# Interface mutations in a minibinder against a DUF4625 domain-containing protein

The target is a DUF4625 domain-containing protein from an Ignavibacteriota bacterium.

Target sequence: MKKQFFNAAAIAISFLLFSACNNIERHVSDEILEVKLGEYVYQSFTLNENRKKSFNLLVDFTHVSGPSADILLLEKDEFNLLEDGKFVETDYKDKLDVRESFKEEIYLGKPYHDEQYYIVIKHHRSSFIADNIRFKISYEVVEDED

Starting binder sequence: SIEVERIDGIIYLERLRHAFPTRLQAERFAVRRRRRLARAAGVPSVNSDIYPVRDADGNERYRIDFYIFEQ

A model of the two together, with the target as the first chain:
Amino acid sequence: MKKQFFNAAAIAISFLLFSACNNIERHVSDEILEVKLGEYVYQSFTLNENRKKSFNLLVDFTHVSGPSADILLLEKDEFNLLEDGKFVETDYKDKLDVRESFKEEIYLGKPYHDEQYYIVIKHHRSSFIADNIRFKISYEVVEDED
Amino acid sequence: SIEVERIDGIIYLERLRHAFPTRLQAERFAVRRRRRLARAAGVPSVNSDIYPVRDADGNERYRIDFYIFEQ
């Protein structure tokens, strides 16, 4: 009993340590979250300075139910605009009017200083349907292989 | 200080290996990246050059070089 428990624990610990060493930031969740019209939900992470390597963000979004979503990838200054209720210009990193689940790899580039990122989920900007959006979100920061 | 190389009066701060699928996506990335590079390099502004390349599948993609002029 103790020997088998010890061996199983060692294998599990090795998997956890190996996964942690390969990722700067990782969030794997099967939790169903909700976002109300006029509100937003977010996850945040820091991309630490590394002048030698580029990074990608792997996003796994599950649309469970409700109207379409906007999924925004914002830096700190853009998130401050969102918090202040100001206009945030969208770009290549953003997914608008999302009605279905997706997985995507988003290029973040080489971080010349520590950067704070926010993955924001909210109702699509042109949608006024008041039903809550129910969703799941997972993400992982990985080195860009190139 | 951030500097990749110097060629004929041009100082390259970053030459991306990543290739964007559209010129518009590359342009949007370049706007934000120029600001970051300017701050990191301690210069008032940074230039970008967006140019087409072919990926392994033959699709047209877009790379970006970021540079300043040597003074």

All structures and binding effects described here are computed predictions, and none has been measured.

## The first strand and the helix

The first variant carries p.Ile7Val, which shortens a side chain in the binder's first strand. The starting design has no reliable placement on the target, so the contacts of Ile7 are unknown. As a variant of that design, p.Ile7Val is predicted to be a stronger binder, and it becomes the best design so far. Val7 makes no consistent contact with the target, which leaves the gain unexplained.

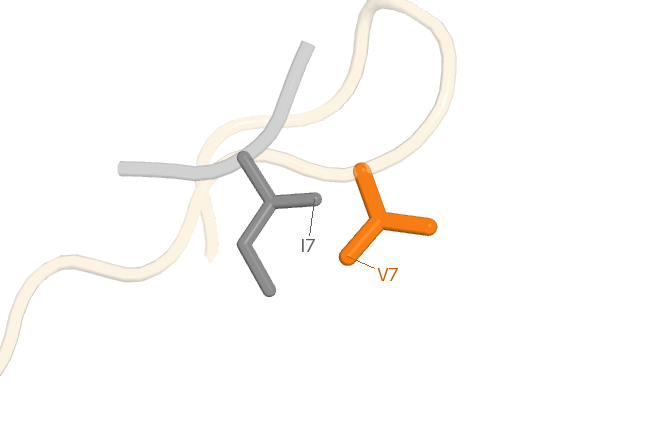
The binder's p.Ile7Val site, with no target residue near enough to draw; close-ups show old side chains in gray, new ones in orange and target residues in blue. Each close-up shows one of several predicted models, with close polar atoms joined by dashes; the text follows the consensus of the predictions, so the two can differ.

In the binder's helix, p.Phe29Val replaces a ring that rests against target Tyr107 and Gly109. Owing to this mutation, the modelled complex weakens greatly, and Phe29 stays. The variant cannot be placed on the target with confidence. Valine is probably too short to cover the surface that the ring occupies.

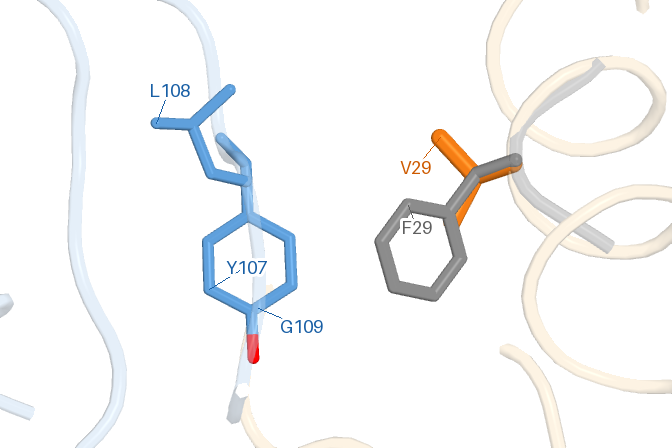
The p.Phe29Val variant laid onto the earlier design's pose, with target Tyr107, Leu108 and Gly109.

The next variant combines two helix mutations, p.Leu24Gln and p.Arg32Gln. Binder Leu24 has no regular partner, whereas Arg32 forms a salt bridge with target Glu75 and a hydrogen bond to target Tyr92. After these mutations, the binder is predicted to bind more loosely, and neither is kept. No dependable binding geometry emerges. Losing a positive charge beside an acidic target residue is a plausible cause, although the two effects cannot be separated.

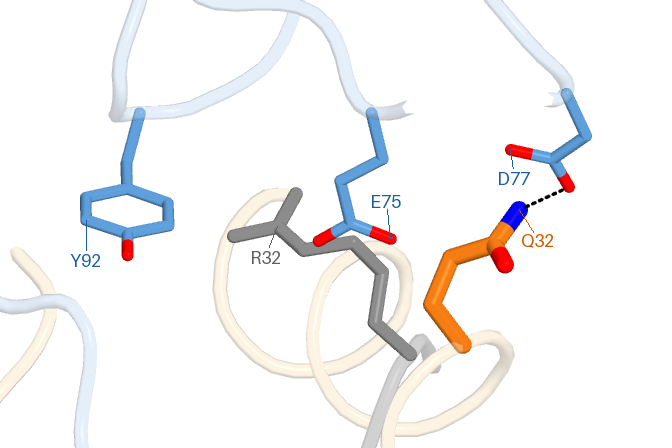
The binder's p.Arg32Gln site, with target Glu75, Asp77 and Tyr92.

Mutations p.Arg28Ala and p.Phe29Leu alter neighboring helix residues, of which the first lies against target Tyr92 and the second against target Tyr107 and Gly109. For this variant, predicted binding deteriorates sharply, and both are discarded. Its position on the target is uncertain. Leucine may be a poor substitute for a flat ring, but truncating binder Arg28 could also contribute.

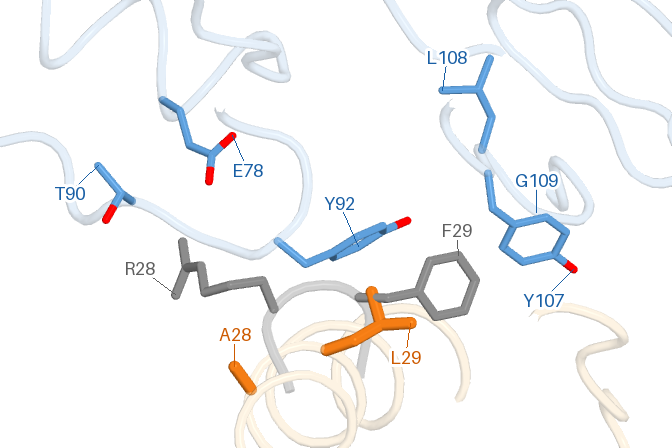
Binder mutations p.Phe29Leu and p.Arg28Ala, with target Glu78, Thr90, Tyr92, Tyr107, Leu108 and Gly109.

Another variant pairs p.Ser1Asp with p.Arg33Tyr. Binder Ser1 only grazes target Arg51, while Arg33 in the helix hydrogen-bonds to the backbone of target Lys110 and leans on target Tyr112. Given these mutations, computed binding rises substantially, and both join Val7 in the best design so far.

Asp1 has no lasting contact. Tyr33 keeps the backbone hydrogen bond and settles against target Gly109. Elsewhere, binder Glu14 gains packing and a salt bridge with target Lys110, and binder Arg36 gains a hydrogen bond to the backbone of target Leu108. A neutral residue at position 33 may sit more easily beside the target's lysine and let its neighbors engage, although this variant isolates neither mutation.

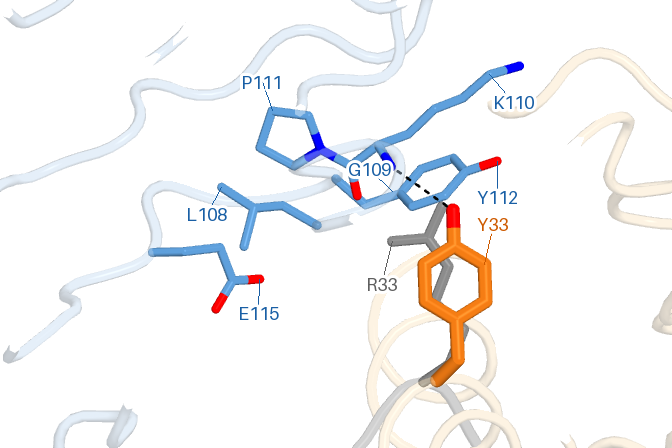
The binder's p.Arg33Tyr site, with target Leu108, Gly109, Lys110, Pro111, Tyr112 and Glu115.

## The chain ends and the contacts with target tyrosines

In the binder's fourth strand, p.Phe69Pro replaces a residue with no consistent target contact. As a variant of the best design so far, it is predicted to be about equally effective and is not adopted. Pro69 also lacks a partner. Proline often disrupts strands, but a position so near the chain end may tolerate it.

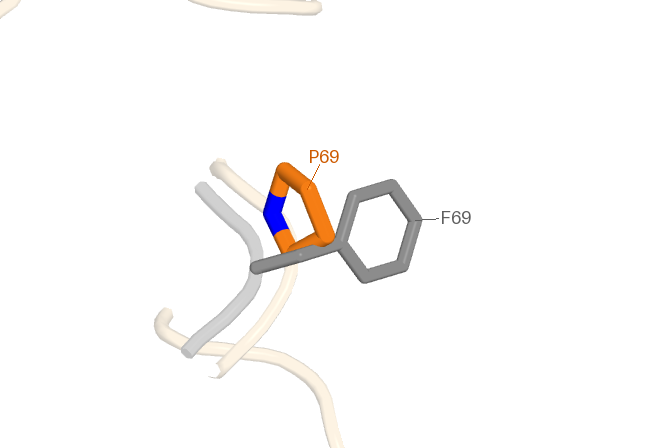
The binder's p.Phe69Pro site, with no target residue close enough to show.

Mutation p.Val4Ala trims a residue in the binder's N-terminal loop that does not regularly touch the target. With this change, the modelled complex stays about as stable as before, and Val4 is retained. Ala4 likewise makes no persistent contact, suggesting that the lost methyl groups contribute little to the interface.

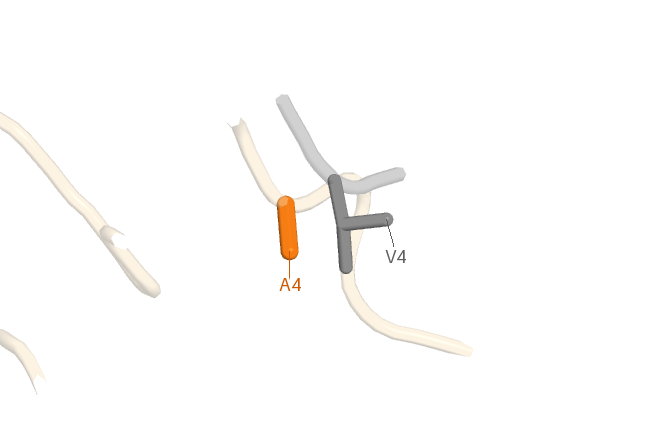
The binder's p.Val4Ala site, with no target residue within drawing range.

Mutation p.Phe29Gln puts a polar amide in place of the helix ring, which now lies against target Tyr92, Tyr107 and Leu108. After this mutation, the binder is expected to bind far more loosely, so Phe29 remains. Gln29 touches and hydrogen-bonds to Tyr92 but leaves the other two residues. Binder Glu14 also loses its packing against target Lys110 and Tyr112, as does binder Tyr33 against target Gly109. Together with the valine and leucine variants, this suggests that a broad aromatic surface here helps seat the surrounding interface.

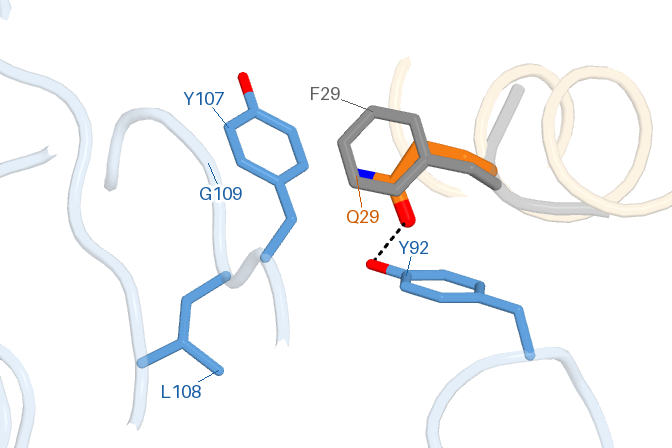
The binder's p.Phe29Gln site, with target Tyr92, Tyr107, Leu108 and Gly109.

On the binder's second strand, p.Glu14Trp replaces a glutamate that nestles against target Lys110 and Tyr112, forming a salt bridge with the former and a hydrogen bond with the latter. For this variant, modelled binding deteriorates severely, and Glu14 stays. No trustworthy arrangement of the complex is found. The bulky indole probably fits poorly, and it cannot reproduce the polar interactions of a carboxylate.

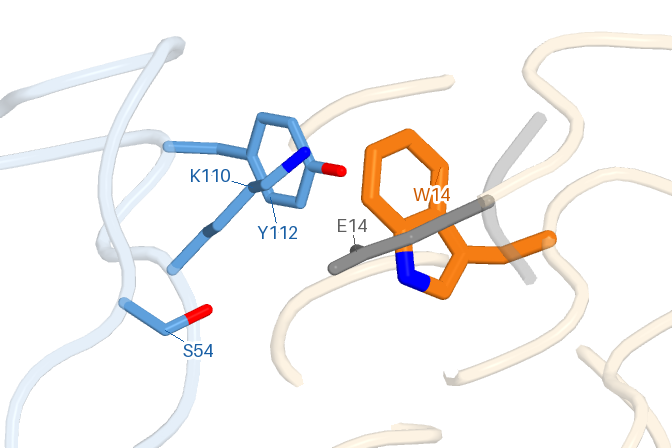
The binder's p.Glu14Trp site, with target Ser54, Lys110 and Tyr112.

## The N-terminal loop and polar helix contacts

Mutation p.Asp1Gln neutralizes the binder's first side chain, which has no stable partner on the target. Given this mutation, predicted binding stays roughly level, and Asp1 is kept. Gln1 brushes target Arg51, binder Arg17 gains a hydrogen bond to the backbone of target Asp146, and binder Arg32 comes to rest against target Glu75. These additions bring no clear benefit, and an acidic side chain at position 1 appears unnecessary.

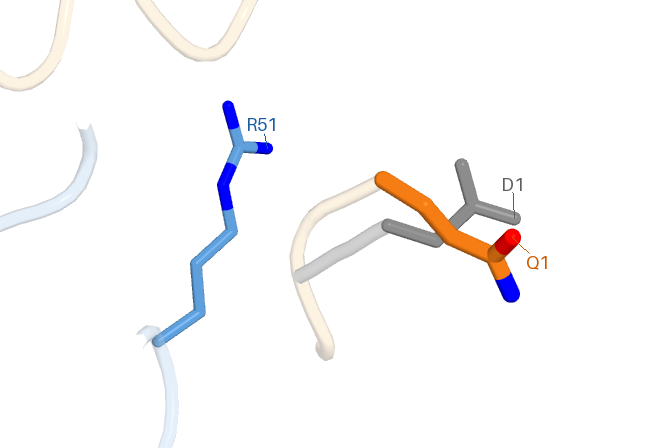
The binder's p.Asp1Gln site, with target Arg51.

The next variant carries p.Glu3Asp and p.Tyr33Gln. Binder Glu3 has no regular contact, while Tyr33 covers target Gly109 and hydrogen-bonds to the backbone of target Lys110. As a variant of the best design so far, the pair is predicted to bind about as well and is not carried forward.

Asp3 forms a salt bridge with target Lys52, and Gln33 preserves the backbone bond while touching target Tyr112. Binder Phe29 and Arg32 gain packing, but Glu14 loses its salt bridge and Arg36 its bonds to the target backbone. Position 33 may need only a neutral side chain that can hydrogen-bond, though gains and losses could be cancelling.

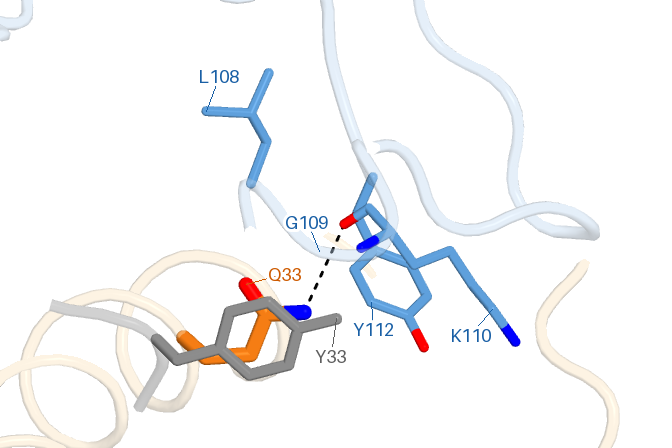
The binder's p.Tyr33Gln site, with target Leu108, Gly109, Lys110 and Tyr112.

A related variant couples p.Val4Ala, at a loop position without a target partner, with p.Tyr33Gln, again replacing the tyrosine beside target Gly109 and Lys110. With both mutations, the computed complex holds about as well as before, and neither is adopted. Ala4 remains unengaged, and Gln33 again bonds to the Lys110 backbone and meets target Tyr112. Binder Phe20 and Arg32 gain packing against target Tyr92 and Glu75, respectively. Binder Glu14 loses its packing and salt bridge with Lys110, and binder Arg36 its bond to target Leu108. Glutamine thus seems acceptable at position 33 without help from Asp3.

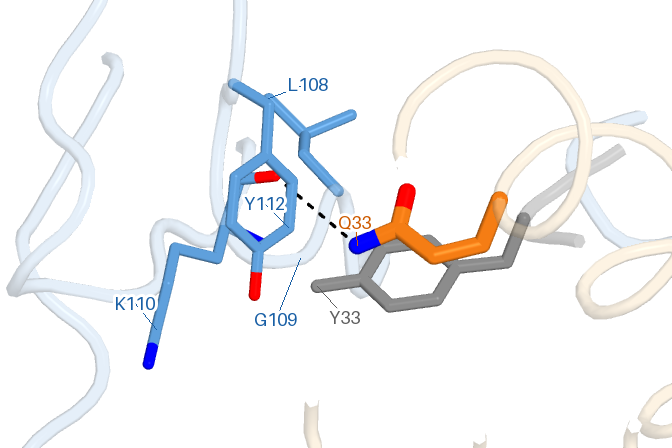
The p.Tyr33Gln site in this variant, beside target Leu108, Gly109, Lys110 and Tyr112.

Mutations p.Asp1Ile and p.Arg28Asn come next. Binder Asp1 has no settled contact, whereas Arg28 hydrogen-bonds to the backbone of target Thr90 and lies along target Asp91. After these mutations, the binder is expected to bind much as before, and the best design so far is unchanged. Ile1 finds no partner, and Asn28 rests against target Asp91 and Tyr92. Binder Arg32 trades its salt bridge with Asp91 for packing against target Glu75. A shorter, neutral residue apparently supplies enough contact at position 28.

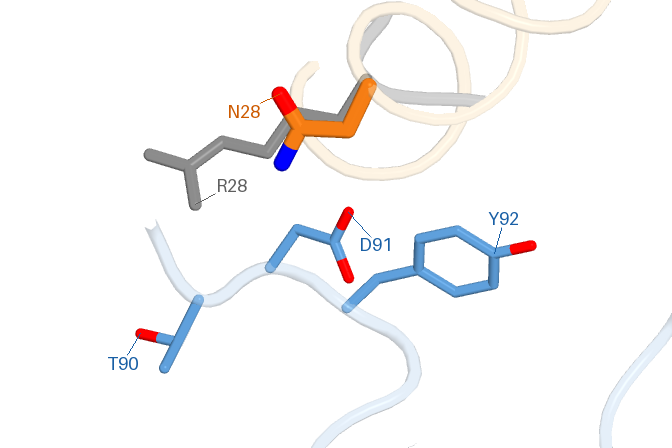
The binder's p.Arg28Asn site, with target Thr90, Asp91 and Tyr92.

## Around target Lys110 and Tyr112

One variant joins p.Glu14Asn to p.Gln25Met. Binder Glu14 pairs with target Lys110 and hydrogen-bonds to target Tyr112, while Gln25 in the helix leans on target Tyr92. For this variant, predicted binding deteriorates markedly, and both mutations are dropped. Asn14 touches and hydrogen-bonds to both Lys110 and Tyr112 but cannot form a salt bridge, and Met25 only skims Tyr92. The lost charge, the reduced packing or both could be responsible.

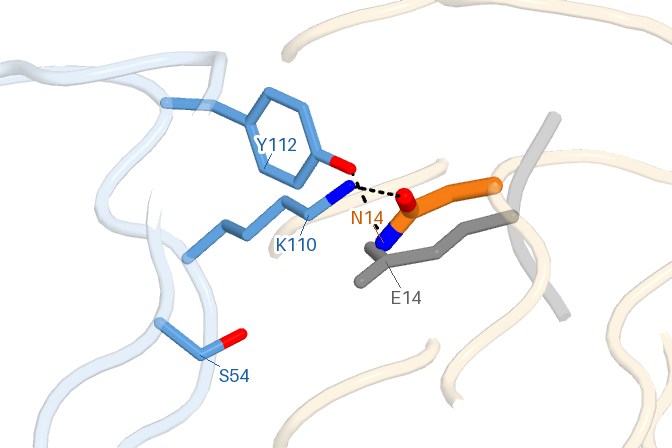
The binder's p.Glu14Asn site, with target Ser54, Lys110 and Tyr112.

On its own, p.Glu14Gln removes the charge facing target Lys110 and Tyr112 while nearly preserving side-chain shape. Given this mutation, computed binding drops steeply, and Glu14 is retained. Gln14 keeps only the hydrogen bond to Tyr112. Binder Arg36 loses a hydrogen bond to target Tyr117, while binder Arg28 gains a salt bridge with target Asp91.

Every replacement tried at position 14 is consistent with a need for a carboxylate. The salt bridge alone is probably not the whole reason, because the Gln33 variants lose it at no clear predicted cost. A broader attraction to the nearby lysine may also count.

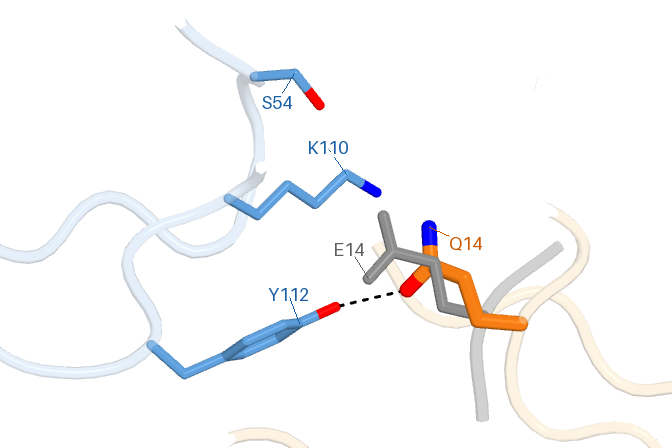
The binder's p.Glu14Gln site, with target Ser54, Lys110 and Tyr112.

The pair p.Ile2Leu and p.Tyr33Arg changes a loop residue lying on target Tyr112 and the helix residue that meets target Gly109 and the Lys110 backbone. Owing to these mutations, the modelled complex weakens greatly, and neither is kept. Leu2 and Arg33 both touch Tyr112, and the backbone bond survives, but the binder shifts on the target. Binder Asp1, His18 and Arg28 pick up contacts with target Arg51, Asp144 and Lys93, respectively, while binder Glu14 and Arg32 lose their salt bridges to target Lys110 and Asp91. This fits the idea that a positive charge at position 33 is unfavorable beside Lys110, though Leu2 may share the responsibility.

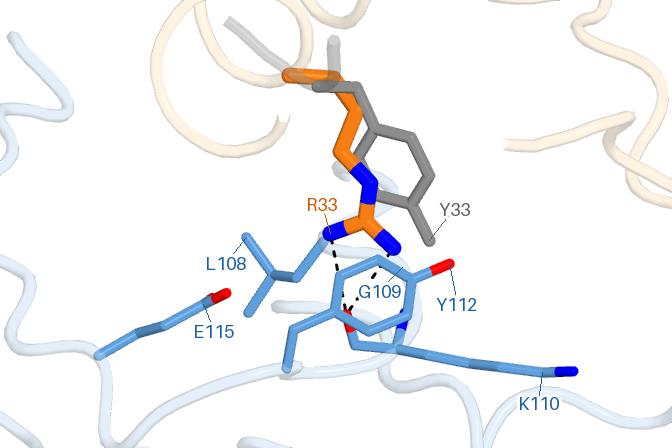
The binder's p.Tyr33Arg site, with target Leu108, Gly109, Lys110, Tyr112 and Glu115.

## Positions facing target Arg51 and Tyr107

Late in the binder's helix, p.Ala40Arg replaces a methyl group that sits against target Tyr112. After this mutation, the binder is predicted to bind much more loosely, so Ala40 stays. Arg40 still touches Tyr112 but also presses against target Arg51, bringing two positive charges together. Binder Arg32 loses its salt bridge with target Asp91. Repulsion and added bulk are both plausible causes.

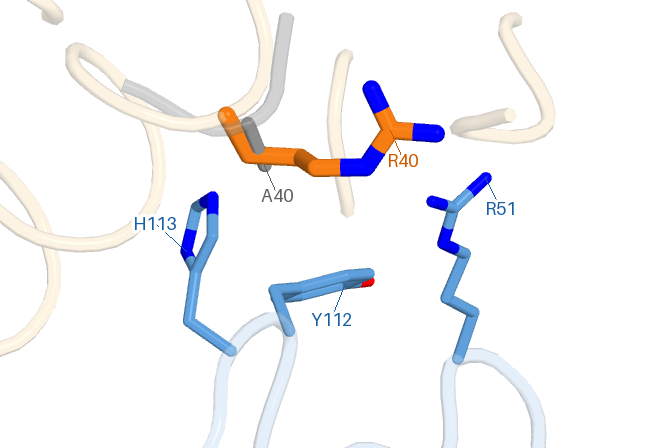
The binder's p.Ala40Arg site, with target Arg51, Tyr112 and His113.

Two loop mutations, p.Glu3Gln and p.His18Val, are tested together. Binder Glu3 lacks a consistent partner, and His18 rests on target Tyr107. For this variant, computed binding deteriorates strongly, and both are set aside. Gln3 remains unengaged, Val18 still meets Tyr107, and binder Phe20 gains packing against target Tyr92. These contacts do not explain the loss, which cannot be assigned to either mutation.

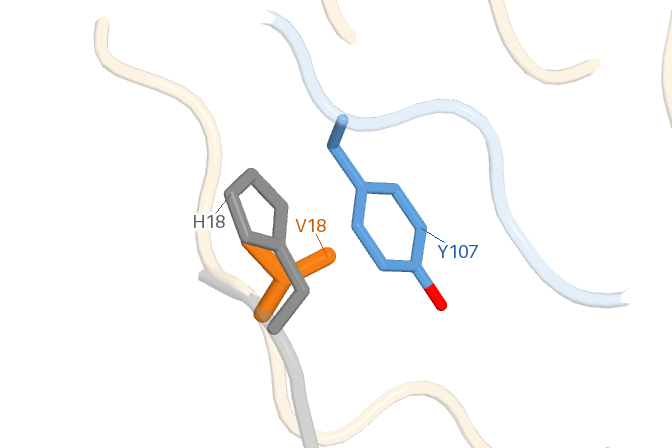
The binder's p.His18Val site, with target Tyr107.

Mutations p.His18Phe and p.Ala40Asp alter the binder residues lying against target Tyr107 and Tyr112, respectively. Given this pair, predicted binding drops sharply, and neither is adopted. Both packing contacts persist, Asp40 forms a salt bridge with target Arg51, and binder Arg39 gains a hydrogen bond to target His113. As in the Arg40 variant, however, binder Arg32 loses its bridge to target Asp91. Position 40 may disfavor larger side chains of either charge, although replacing His18 could equally account for the result.

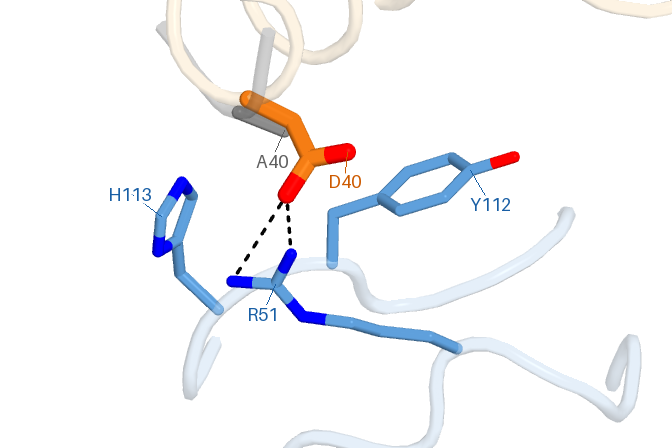
The binder's p.Ala40Asp site, with target Arg51, Tyr112 and His113.

## The whole interface

The overall best design carries p.Ser1Asp, p.Ile7Val and p.Arg33Tyr. It is predicted to bind far better than the starting design, and its interface is modelled with confidence.

Final binder sequence: DIEVERVDGIIYLERLRHAFPTRLQAERFAVRYRRRLARAAGVPSVNSDIYPVRDADGNERYRIDFYIFEQ

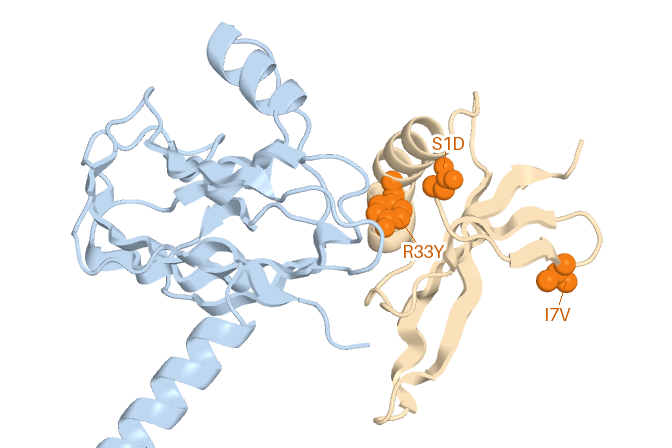
The final complex, with the target in pale blue, the binder in pale orange and side chains that differ from the start as orange spheres.

The predictions favor a binder that presents a helix to the target, supported by a strand and nearby loops. The clearest preferences, each backed by single mutations, are for phenylalanine at position 29, against target Tyr92, Tyr107 and Leu108, and glutamate at position 14, beside target Lys110 and Tyr112. Paired mutations suggest that position 33 suits a neutral hydrogen-bonding residue, tyrosine or glutamine, that reaches the Lys110 backbone. At position 40, the small alanine fares best of the residues tried.

In the final model, binder Arg32 forms salt bridges with target Glu78 and Asp91, despite lying near target Lys93. Binder Arg36 pairs with target Glu75 and Glu115 and hydrogen-bonds to the target backbone. Binder Ile2 and Leu37 lie against target Tyr112, and binder His18 and Phe20 against target Tyr107. None of these is tested alone, so the case for keeping them is less direct. Binder positions 1, 4 and 69 tolerate the substitutions tried, while Val7 is favored for reasons the contacts do not reveal.

The predictions argue against smaller or polar residues at position 29, loss of the carboxylate at 14 and a bulky positive side chain at 40. More tentatively, they also disfavor arginine at 33, aspartate at 40, neutralizing Arg32 and replacing His18.